# Shaping a minibinder against a Bacillales kinase

Target, a Bacillales kinase or one domain of it: MATFLLGDYVTAHYKTGKYIGEIAEDRGHVYVVKVLAVLKHPQQGDLHNPGQTENVFFHQRKALSFSEKANVSKSVVKPFNGDIPDYQQSLKQAVDQLKNKLQKDNAFNQKATRQLEQLEQQYFG

Starting binder, 85 residues: GNLTPAEAGLSPDTLWDILFYEPQEELDRILARFSDPSLRRQLRALRRKARRTLRKMERAGEDDDDDDIITKSLSDIEREIRRLQ

A model of the two together, with the target as the first chain:
Amino acid sequence: MATFLLGDYVTAHYKTGKYIGEIAEDRGHVYVVKVLAVLKHPQQGDLHNPGQTENVFFHQRKALSFSEKANVSKSVVKPFNGDIPDYQQSLKQAVDQLKNKLQKDNAFNQKATRQLEQLEQQYFG
Amino acid sequence: GNLTPAEAGLSPDTLWDILFYEPQEELDRILARFSDPSLRRQLRALRRKARRTLRKMERAGEDDDDDDIITKSLSDIEREIRRLQ
């Protein structure tokens, strides 16, 4: 298992999102990671069994902000050795990547895309 | 009683951290605060799902963690945590 020191650059998952960050704290069984860039934007809505017919609240999920800190499992933190992209540019790219994955025309993807479009207004104005 | 996680002061993020990261002894101590056997059973089931998902993520390559199964499991766990509040 790789061991990291304060200030090391890593990739880490937080919930359904994935980020580049730096180790800010070692709390024993977790690292605290400070977010520097977004690699994967969080999923929108709840992924249900296709047989579900009830309408449920369709949750919007923001990406972690620049410099926001999150607890992550040490076992899934991996070294990051590349150039750290600009946060805003990485966020835009992550939103675009998720929108591309949602291009199949179905009700779930339409709702998820609508949430991402709302988030784009909040992120980029 | 009928103490809920929210009434016990366990935010959704706190529950996430407990289910994914805390040692079993800490989880057991937290579960002892809830007298509802159904709630305890559901939290234990979510713990097992969270740990299985972590093992899949650990074994996944750097580029393969976009697996739909892993993503759906993480989303399901977050949804269930909100429902149990």
């Amino acid at each position: 298992m790789a061991t990291f020191l304060l200030g090391d650059y890593v990739t880490a998952h937080y919930k359904t999102g994935k980020y580049i960050g730096e180790i800010a704290e070692d709390r024993g069984h977790v690292y605290v990671v400070k977010v520097l860039a977004v690699l994967k934007h969080p999923q929108q809505g709840d992924l249900h069994n296709p047989g579900q017919t009830e309408n449920v609240f369709f949750h919007q999920r923001k990406a972690l902000s620049f410099s926001e800190k999150a607890n992550v499992s040490k076992s899934v933190v991996k070294p990051f050795n590349g150039d750290i992209p600009d946060y805003q540019q990485s966020l835009k790219q992550a939103v675009d990547q998720l929108k591309n994955k949602l291009q199949k025309d179905n009700a779930f993807n339409q709702k998820a895309t609508r949430q991402l479009e709302q988030l784009e207004q909040q992120y980029f104005g | 009683g009928n103490l809920t996680p929210a009434e016990a002061g366990l935010s959704p993020d706190t529950l996430w951290d407990i289910l994914f990261y805390e040692p079993q002894e800490e989880l057991d101590r937290i579960l002892a605060r809830f007298s509802d056997p159904s709630l305890r059973r559901q939290l234990r089931a979510l713990r097992r799902k969270a740990r299985r998902t972590l093992r899949k993520m650990e074994r996944a390559g750097e580029d393969d963690d976009d697996d739909d199964i892993i993503t759906k499991s993480l989303s399901d766990i977050e949804r269930e945590i909100r429902r149990l509040q």

The site combines the target's strand residues H13, K18 and N71–S73 with loops bearing K15, D46–H48, R61 and K78. The binder initially met it through helices 1, 3 and 4 and adjoining loops, with several acidic side chains facing target lysines.

All structures and outcomes here reflect computer predictions, not laboratory measurements. Mutations always refer to the binder, and each trial was built on and compared with the current lead, initially the starting design.

## Helix 4 and the loop after helix 1

Trial 1, E22→D + K72→E + E78→W, was predicted to bind more weakly. No reliable pose emerged, so the new contacts are unknown. Previously E22 had hydrogen-bonded to target H29, K72 had touched target L47, and E78 had formed salt bridges with target K15 and R61, which uncharged tryptophan cannot make.

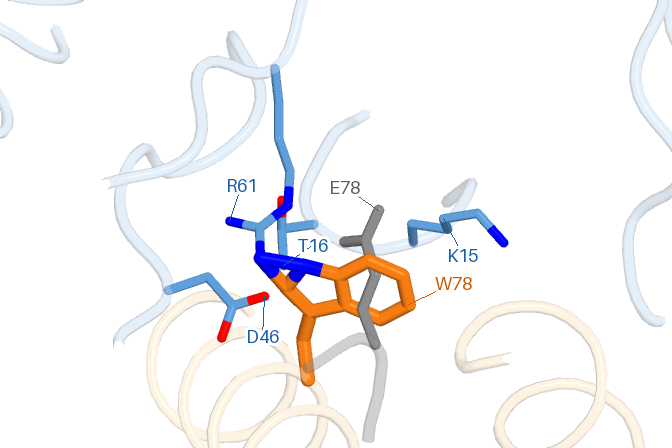
E78→W near target K15, D46 and R61, with the old side chain gray, the new one orange and target residues blue. These views use one predicted model apiece and draw its polar contacts as dashes; a bond that most other predictions lack is treated as absent in the text.

Trial 2, Y21→N + T71→I, improved predicted binding and became the current lead. In the loop, Y21 had lain across target V30 and N71–S73. The smaller asparagine still touched V30 and hydrogen-bonded to the target backbone at N71 and S73, a good use of an amide beside a strand. On helix 4, I71 retained target Q43 but left L47. Either mutation could explain the gain.

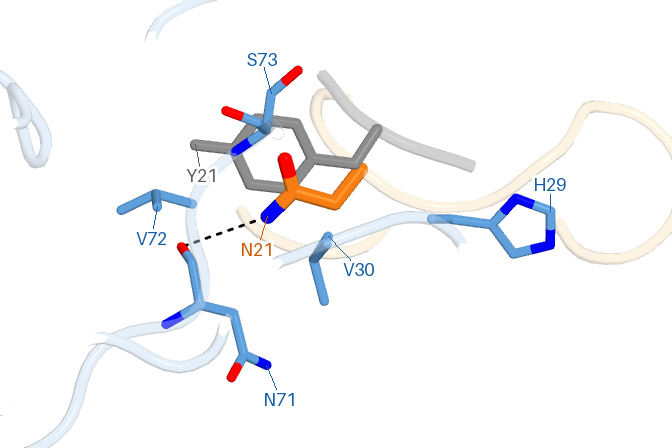
Y21→N beside target V30, N71, V72 and S73.

With E58→Q + S75→P + R82→T in trial 3, predicted affinity was much lower. Q58 still rested on target S75, but T82 lost arginine's contact with target H59. P75 added target T16 and R61 to serine's contact with L47, yet proline lacks a backbone NH and may have distorted helix 4.

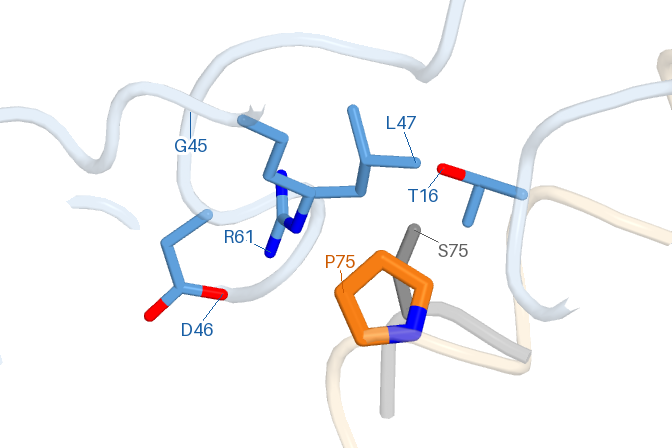
S75→P near target T16, L47 and R61.

Trial 4, D13→Q + R82→Y, was disfavored by the calculation. On helix 1, Q13 replaced a salt bridge to target K15 with hydrogen bonds to target Y14 and K15. Y82 stayed against target H59 and removed a positive charge near target R61. The lost ion pair may have outweighed that relief.

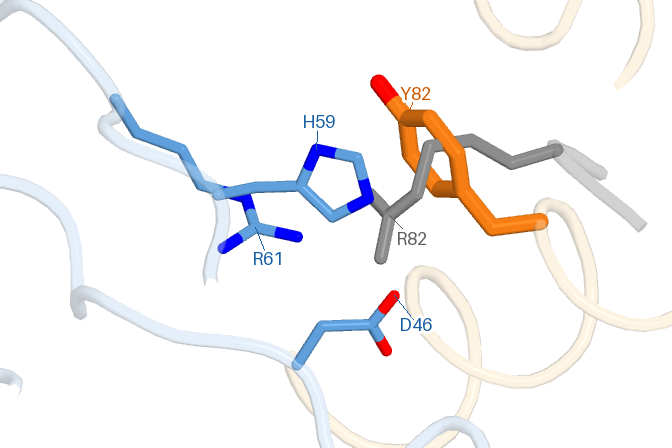
R82→Y beside target D46, H59 and R61.

In trial 5, I71→H + D76→S + R79→Q reduced predicted binding. H71 added a hydrogen bond to target Q43, and Q79 made one to target N49 while still touching D46. However, positions 76 and 79 both lost target H48, and the new polar contacts apparently did not compensate.

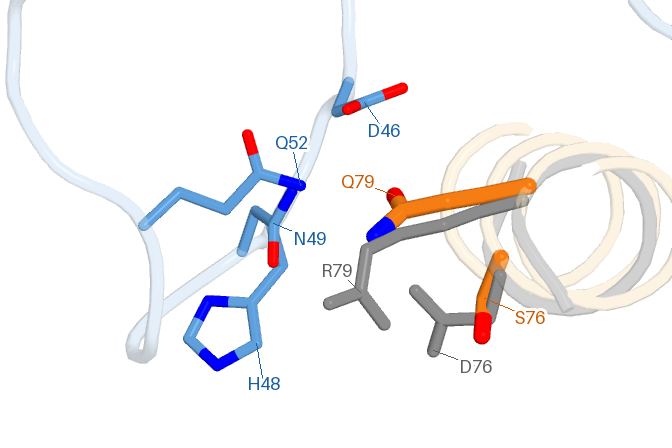
R79→Q + D76→S near target D46, H48 and N49.

## Helices 3 and 4

Trial 6, L54→M + D64→E + R82→Y, was predicted to bind more tightly and became the current lead. At the start of helix 4, D64 had lacked a steady partner, whereas the longer glutamate formed salt bridges with target K40 and K101. On helix 3, M54 kept target V76 but left S73. Y82 settled on target L47, and binder E58 gained a backbone hydrogen bond to target K78. Since R82→Y also appeared in trial 4, its companions evidently mattered.

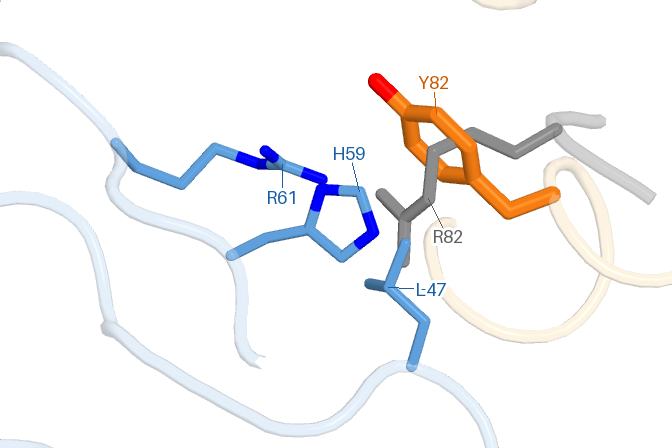
R82→Y near target L47, H59 and R61.

Predicted affinity was lower in trial 7, R59→M + S75→T + R79→L. Positions 59 and 75 only grazed the target before and after. The clearer change was at 79, where arginine had lain against target L47 and P50, while leucine met D46, an acidic partner poorly suited to a hydrocarbon.

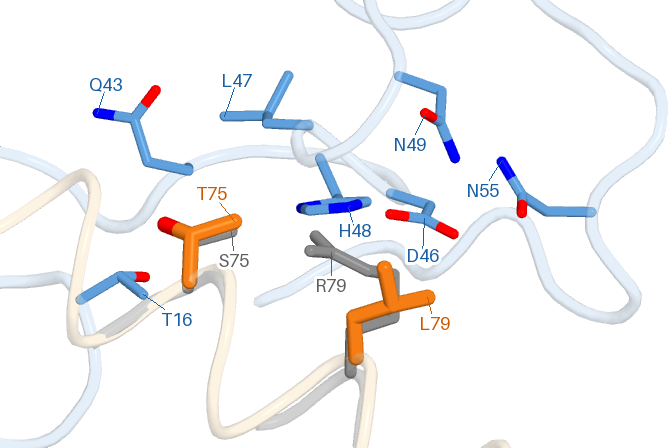
R79→L + S75→T near target T16, D46 and L47.

Trial 8, F20→V + E78→D, left predicted binding essentially unchanged, and neither mutation was kept. V20 lost phenylalanine's glancing contact with target S73. D78 preserved the salt bridge to target R61 and added one to K15, but the pose shifted and binder M57 and E58 lost their backbone bonds to target K78. Gains and losses may have cancelled.

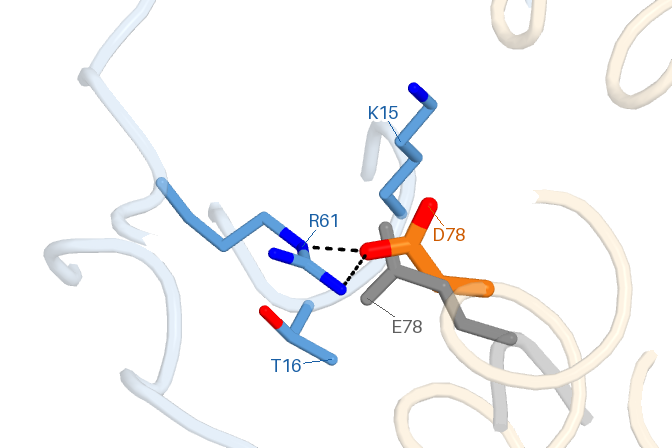
E78→D beside target K15, T16 and R61.

The calculation favored trial 9, L27→F + D65→E + I70→V, which became the current lead. Neither position 27 on helix 2 nor position 65 on helix 4 held a steady target contact before or after, and V70 rested on target H13 as isoleucine had. Binder E62 gained a salt bridge to target K18, but the contacts do not reveal which mutation helped.

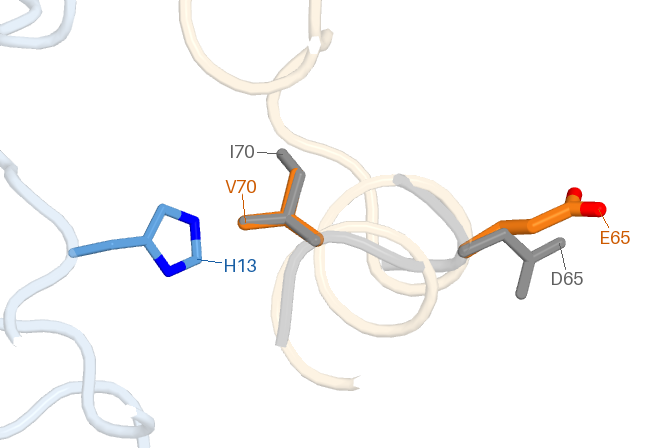
I70→V + D65→E, shown with target H13.

## The loop positions 21 and 62

Trial 10, N21→A + E62→M, was predicted to bind far more weakly. Alanine gave up all of asparagine's contacts, including the hydrogen bonds to target N71 and S73. M62 traded the salt bridge with target K18 for contact with target K78, which lost its backbone bonds from binder M57 and E58. Both loops thus lost polar anchors.

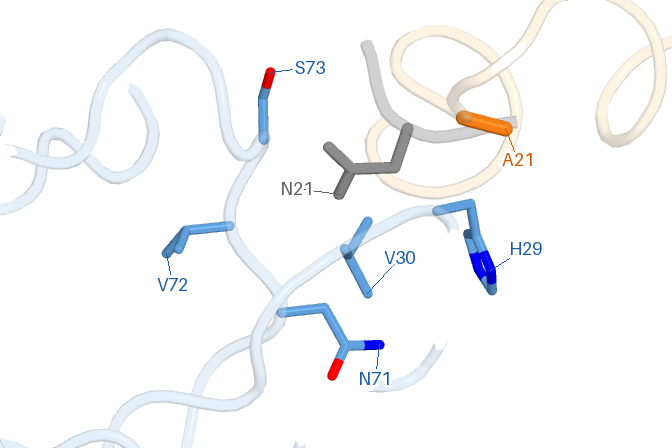
N21→A beside target V30, N71 and S73.

In trial 11, E62→I + E64→R + E80→G sharply reduced predicted binding. I62 left target K18 for H13, V76 and K78, and the binder's backbone bonds to that lysine vanished. R64 lost the salt bridges to target K40 and K101, as expected from a charge reversal. Position 80 had no steady partner either way, although glycine can destabilize a helix.

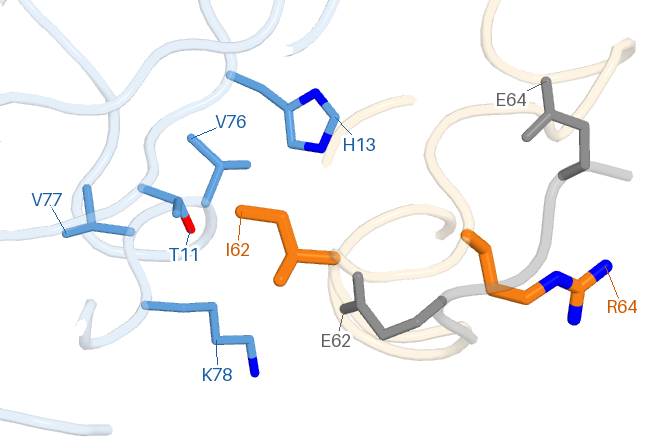
E62→I + E64→R near target H13, V76 and K78, with the old binder superimposed on the new pose.

Predicted affinity was about the same in trial 12, N21→V + E62→Q + D76→V, so the current lead stayed. V21 merely brushed target H29 and V30, while Q62 replaced its salt bridge with hydrogen bonds to target T11 and K18. Binder position 76 remained unengaged. Asparagine's hydrogen bonds were therefore dispensable in this combination, perhaps because position 62 stayed polar.

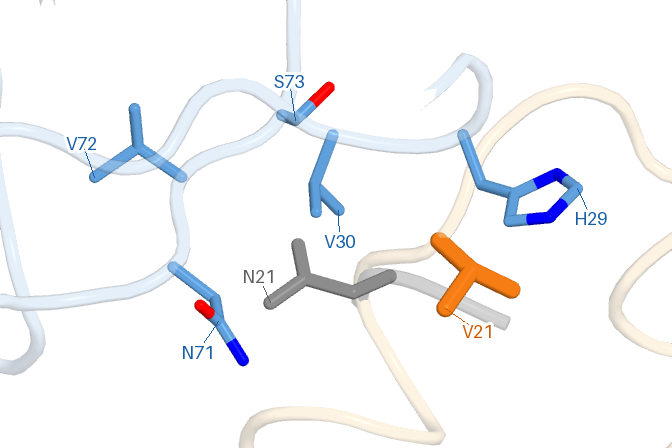
N21→V near target H29, V30 and S73.

## Contacts around target H13, K40 and K78

Trial 13, E58→V + I71→V + S75→G, was strongly disfavored by the calculation. V58 touched target S75 instead of bonding through its backbone to target K78. I71 had by now spanned target H13, K40 and Q43, but the shorter valine reached only Q43. G75 barely met the target, like serine before it, and may have loosened helix 4.

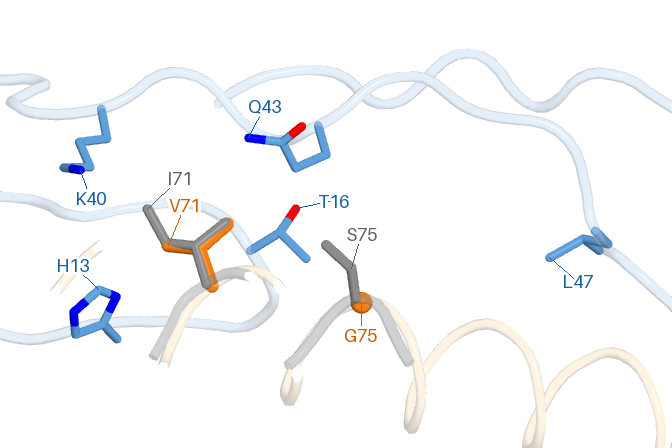
I71→V + S75→G near target H13, K40 and Q43.

For trial 14, E58→T + E64→Y + K72→T, predicted affinity was much lower. T58 hydrogen-bonded to target S75 in place of K78, Y64 abandoned target K40 and K101 for H13, and the previously unengaged position 72 grazed target L47. The pose shifted and binder N21 lost its bonds to the target backbone, suggesting that the disruption spread across the interface.

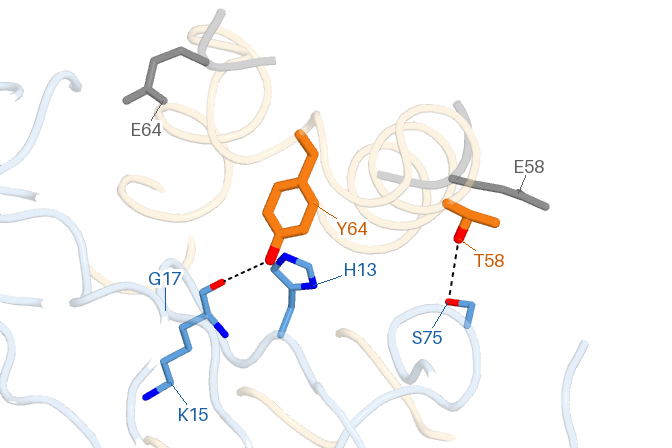
E64→Y + E58→T near target H13 and S75, with the old binder overlaid on the new pose.

Trial 15, N21→M + I71→N + E80→R, was expected to reduce affinity greatly. M21 covered target V30 and N71–S73 without asparagine's hydrogen bonds. Binder N71 kept target Q43 but lost H13 and K40, and position 80 remained unengaged. Given valine's tolerance at 21, the lost packing at 71 may have mattered as much as the lost hydrogen bonds.

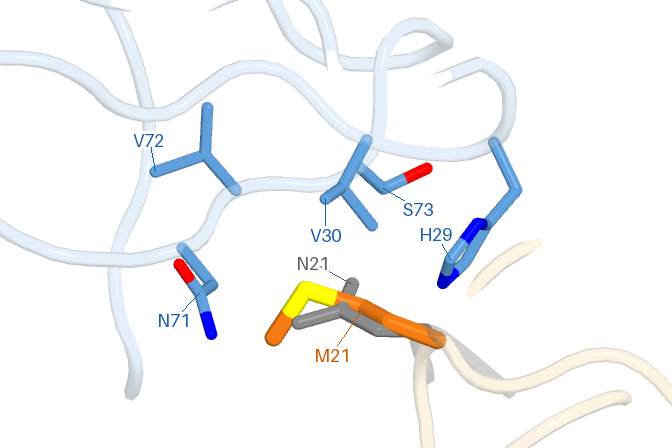
N21→M beside target V30, N71, V72 and S73.

## Helix 1, its loop and the faces of helices 3 and 4

With N21→L + D68→E + L74→F in trial 16, predicted binding fell steeply. L21 covered target V30 and N71–S73 but could not replace the hydrogen bonds. E68 lost aspartate's salt bridge to target K101, and F74 kept target K15 while exchanging H13 for T16. The pose moved and the backbone bonds to target K78 disappeared, possibly because the larger side chains fitted poorly.

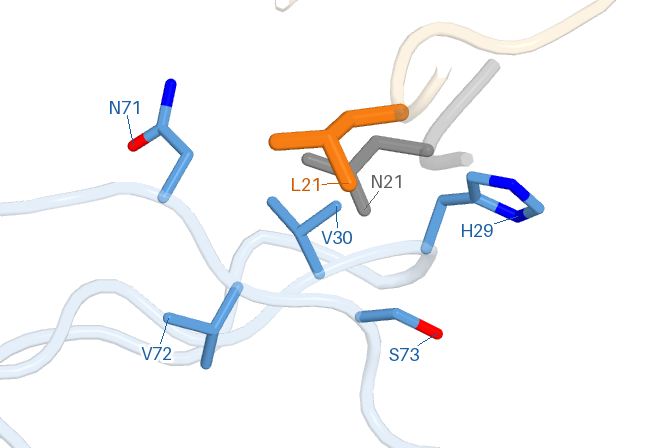
N21→L beside target V30, N71, V72 and S73.

Trial 17, W16→I + I71→A + R79→E, was predicted to bind much more weakly. I16 only skimmed target K15, on which tryptophan had rested, and A71 lost nearly all of isoleucine's packing. E79 lost target H48 and placed a negative charge against target D46. Shrinking side chains and opposing like charges probably both hurt.

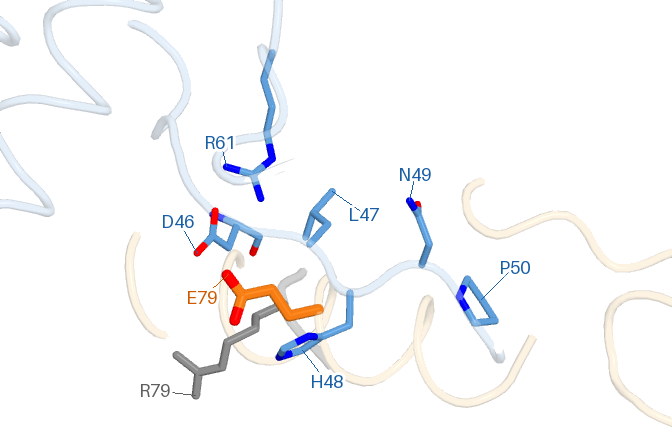
R79→E near target D46, L47 and H48.

Trial 18, D36→N + M54→L + V70→I, lowered predicted affinity. Loop position 36 stayed clear of the target, while L54 and I70 touched target V76 and H13, respectively, just as their predecessors had. These contacts do not explain the decline.

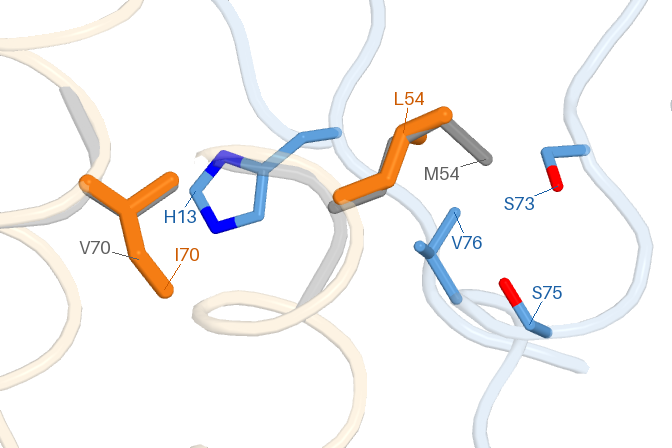
M54→L + V70→I near target H13 and V76.

## What the target asks of a binder

The best design came from trial 9 and was predicted to bind far more tightly than the start, with a confidently modelled interface. It carried Y21→N + L27→F + L54→M + D64→E + D65→E + I70→V + T71→I + R82→Y.

Final binder: GNLTPAEAGLSPDTLWDILFNEPQEEFDRILARFSDPSLRRQLRALRRKARRTMRKMERAGEDEEDDDIVIKSLSDIEREIYRLQ

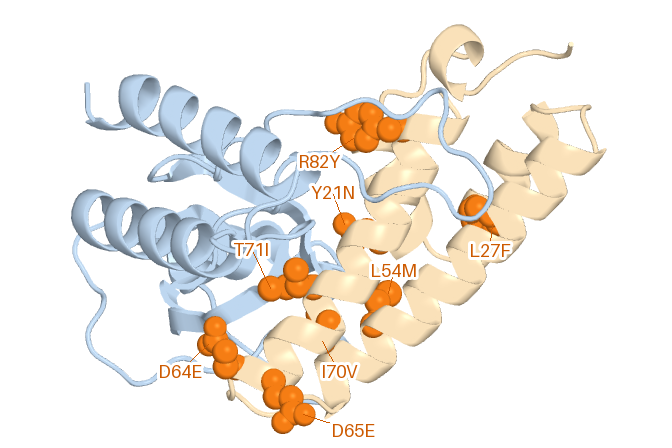
The final complex, with the target pale blue, the binder pale orange and side chains that differ from the start as orange spheres.

Because mutations were tested in groups, the preferences of individual positions remain inferences. The predictions favor acidic binder residues facing the target's basic ones: D13 against K15, E62 and D67 against K18, E64 against K40 and K101, D68 against K101, and E78 against R61. Glutamine at 62 and aspartate at 78 were tolerated in the combinations tried.

They also favor nonpolar packing by binder M57, V70, I71 and L74 around target H13, by M54 on target V76, and by W16 on target K15. Every replacement of I71 came in a design with lower predicted affinity. Binder R79 suited the target's D46–H48 loop, and N21 suited the backbone at target N71 and S73, although valine was tolerated there. The binder backbone at 57, 58 and 60 held target K78, a contact often eroded in disfavored designs.

The calculations argue against proline or glycine within helix 4, hydrophobic residues at 62, loss of the negative charge at 64, smaller side chains at 71, and an acid at 79 beside target D46.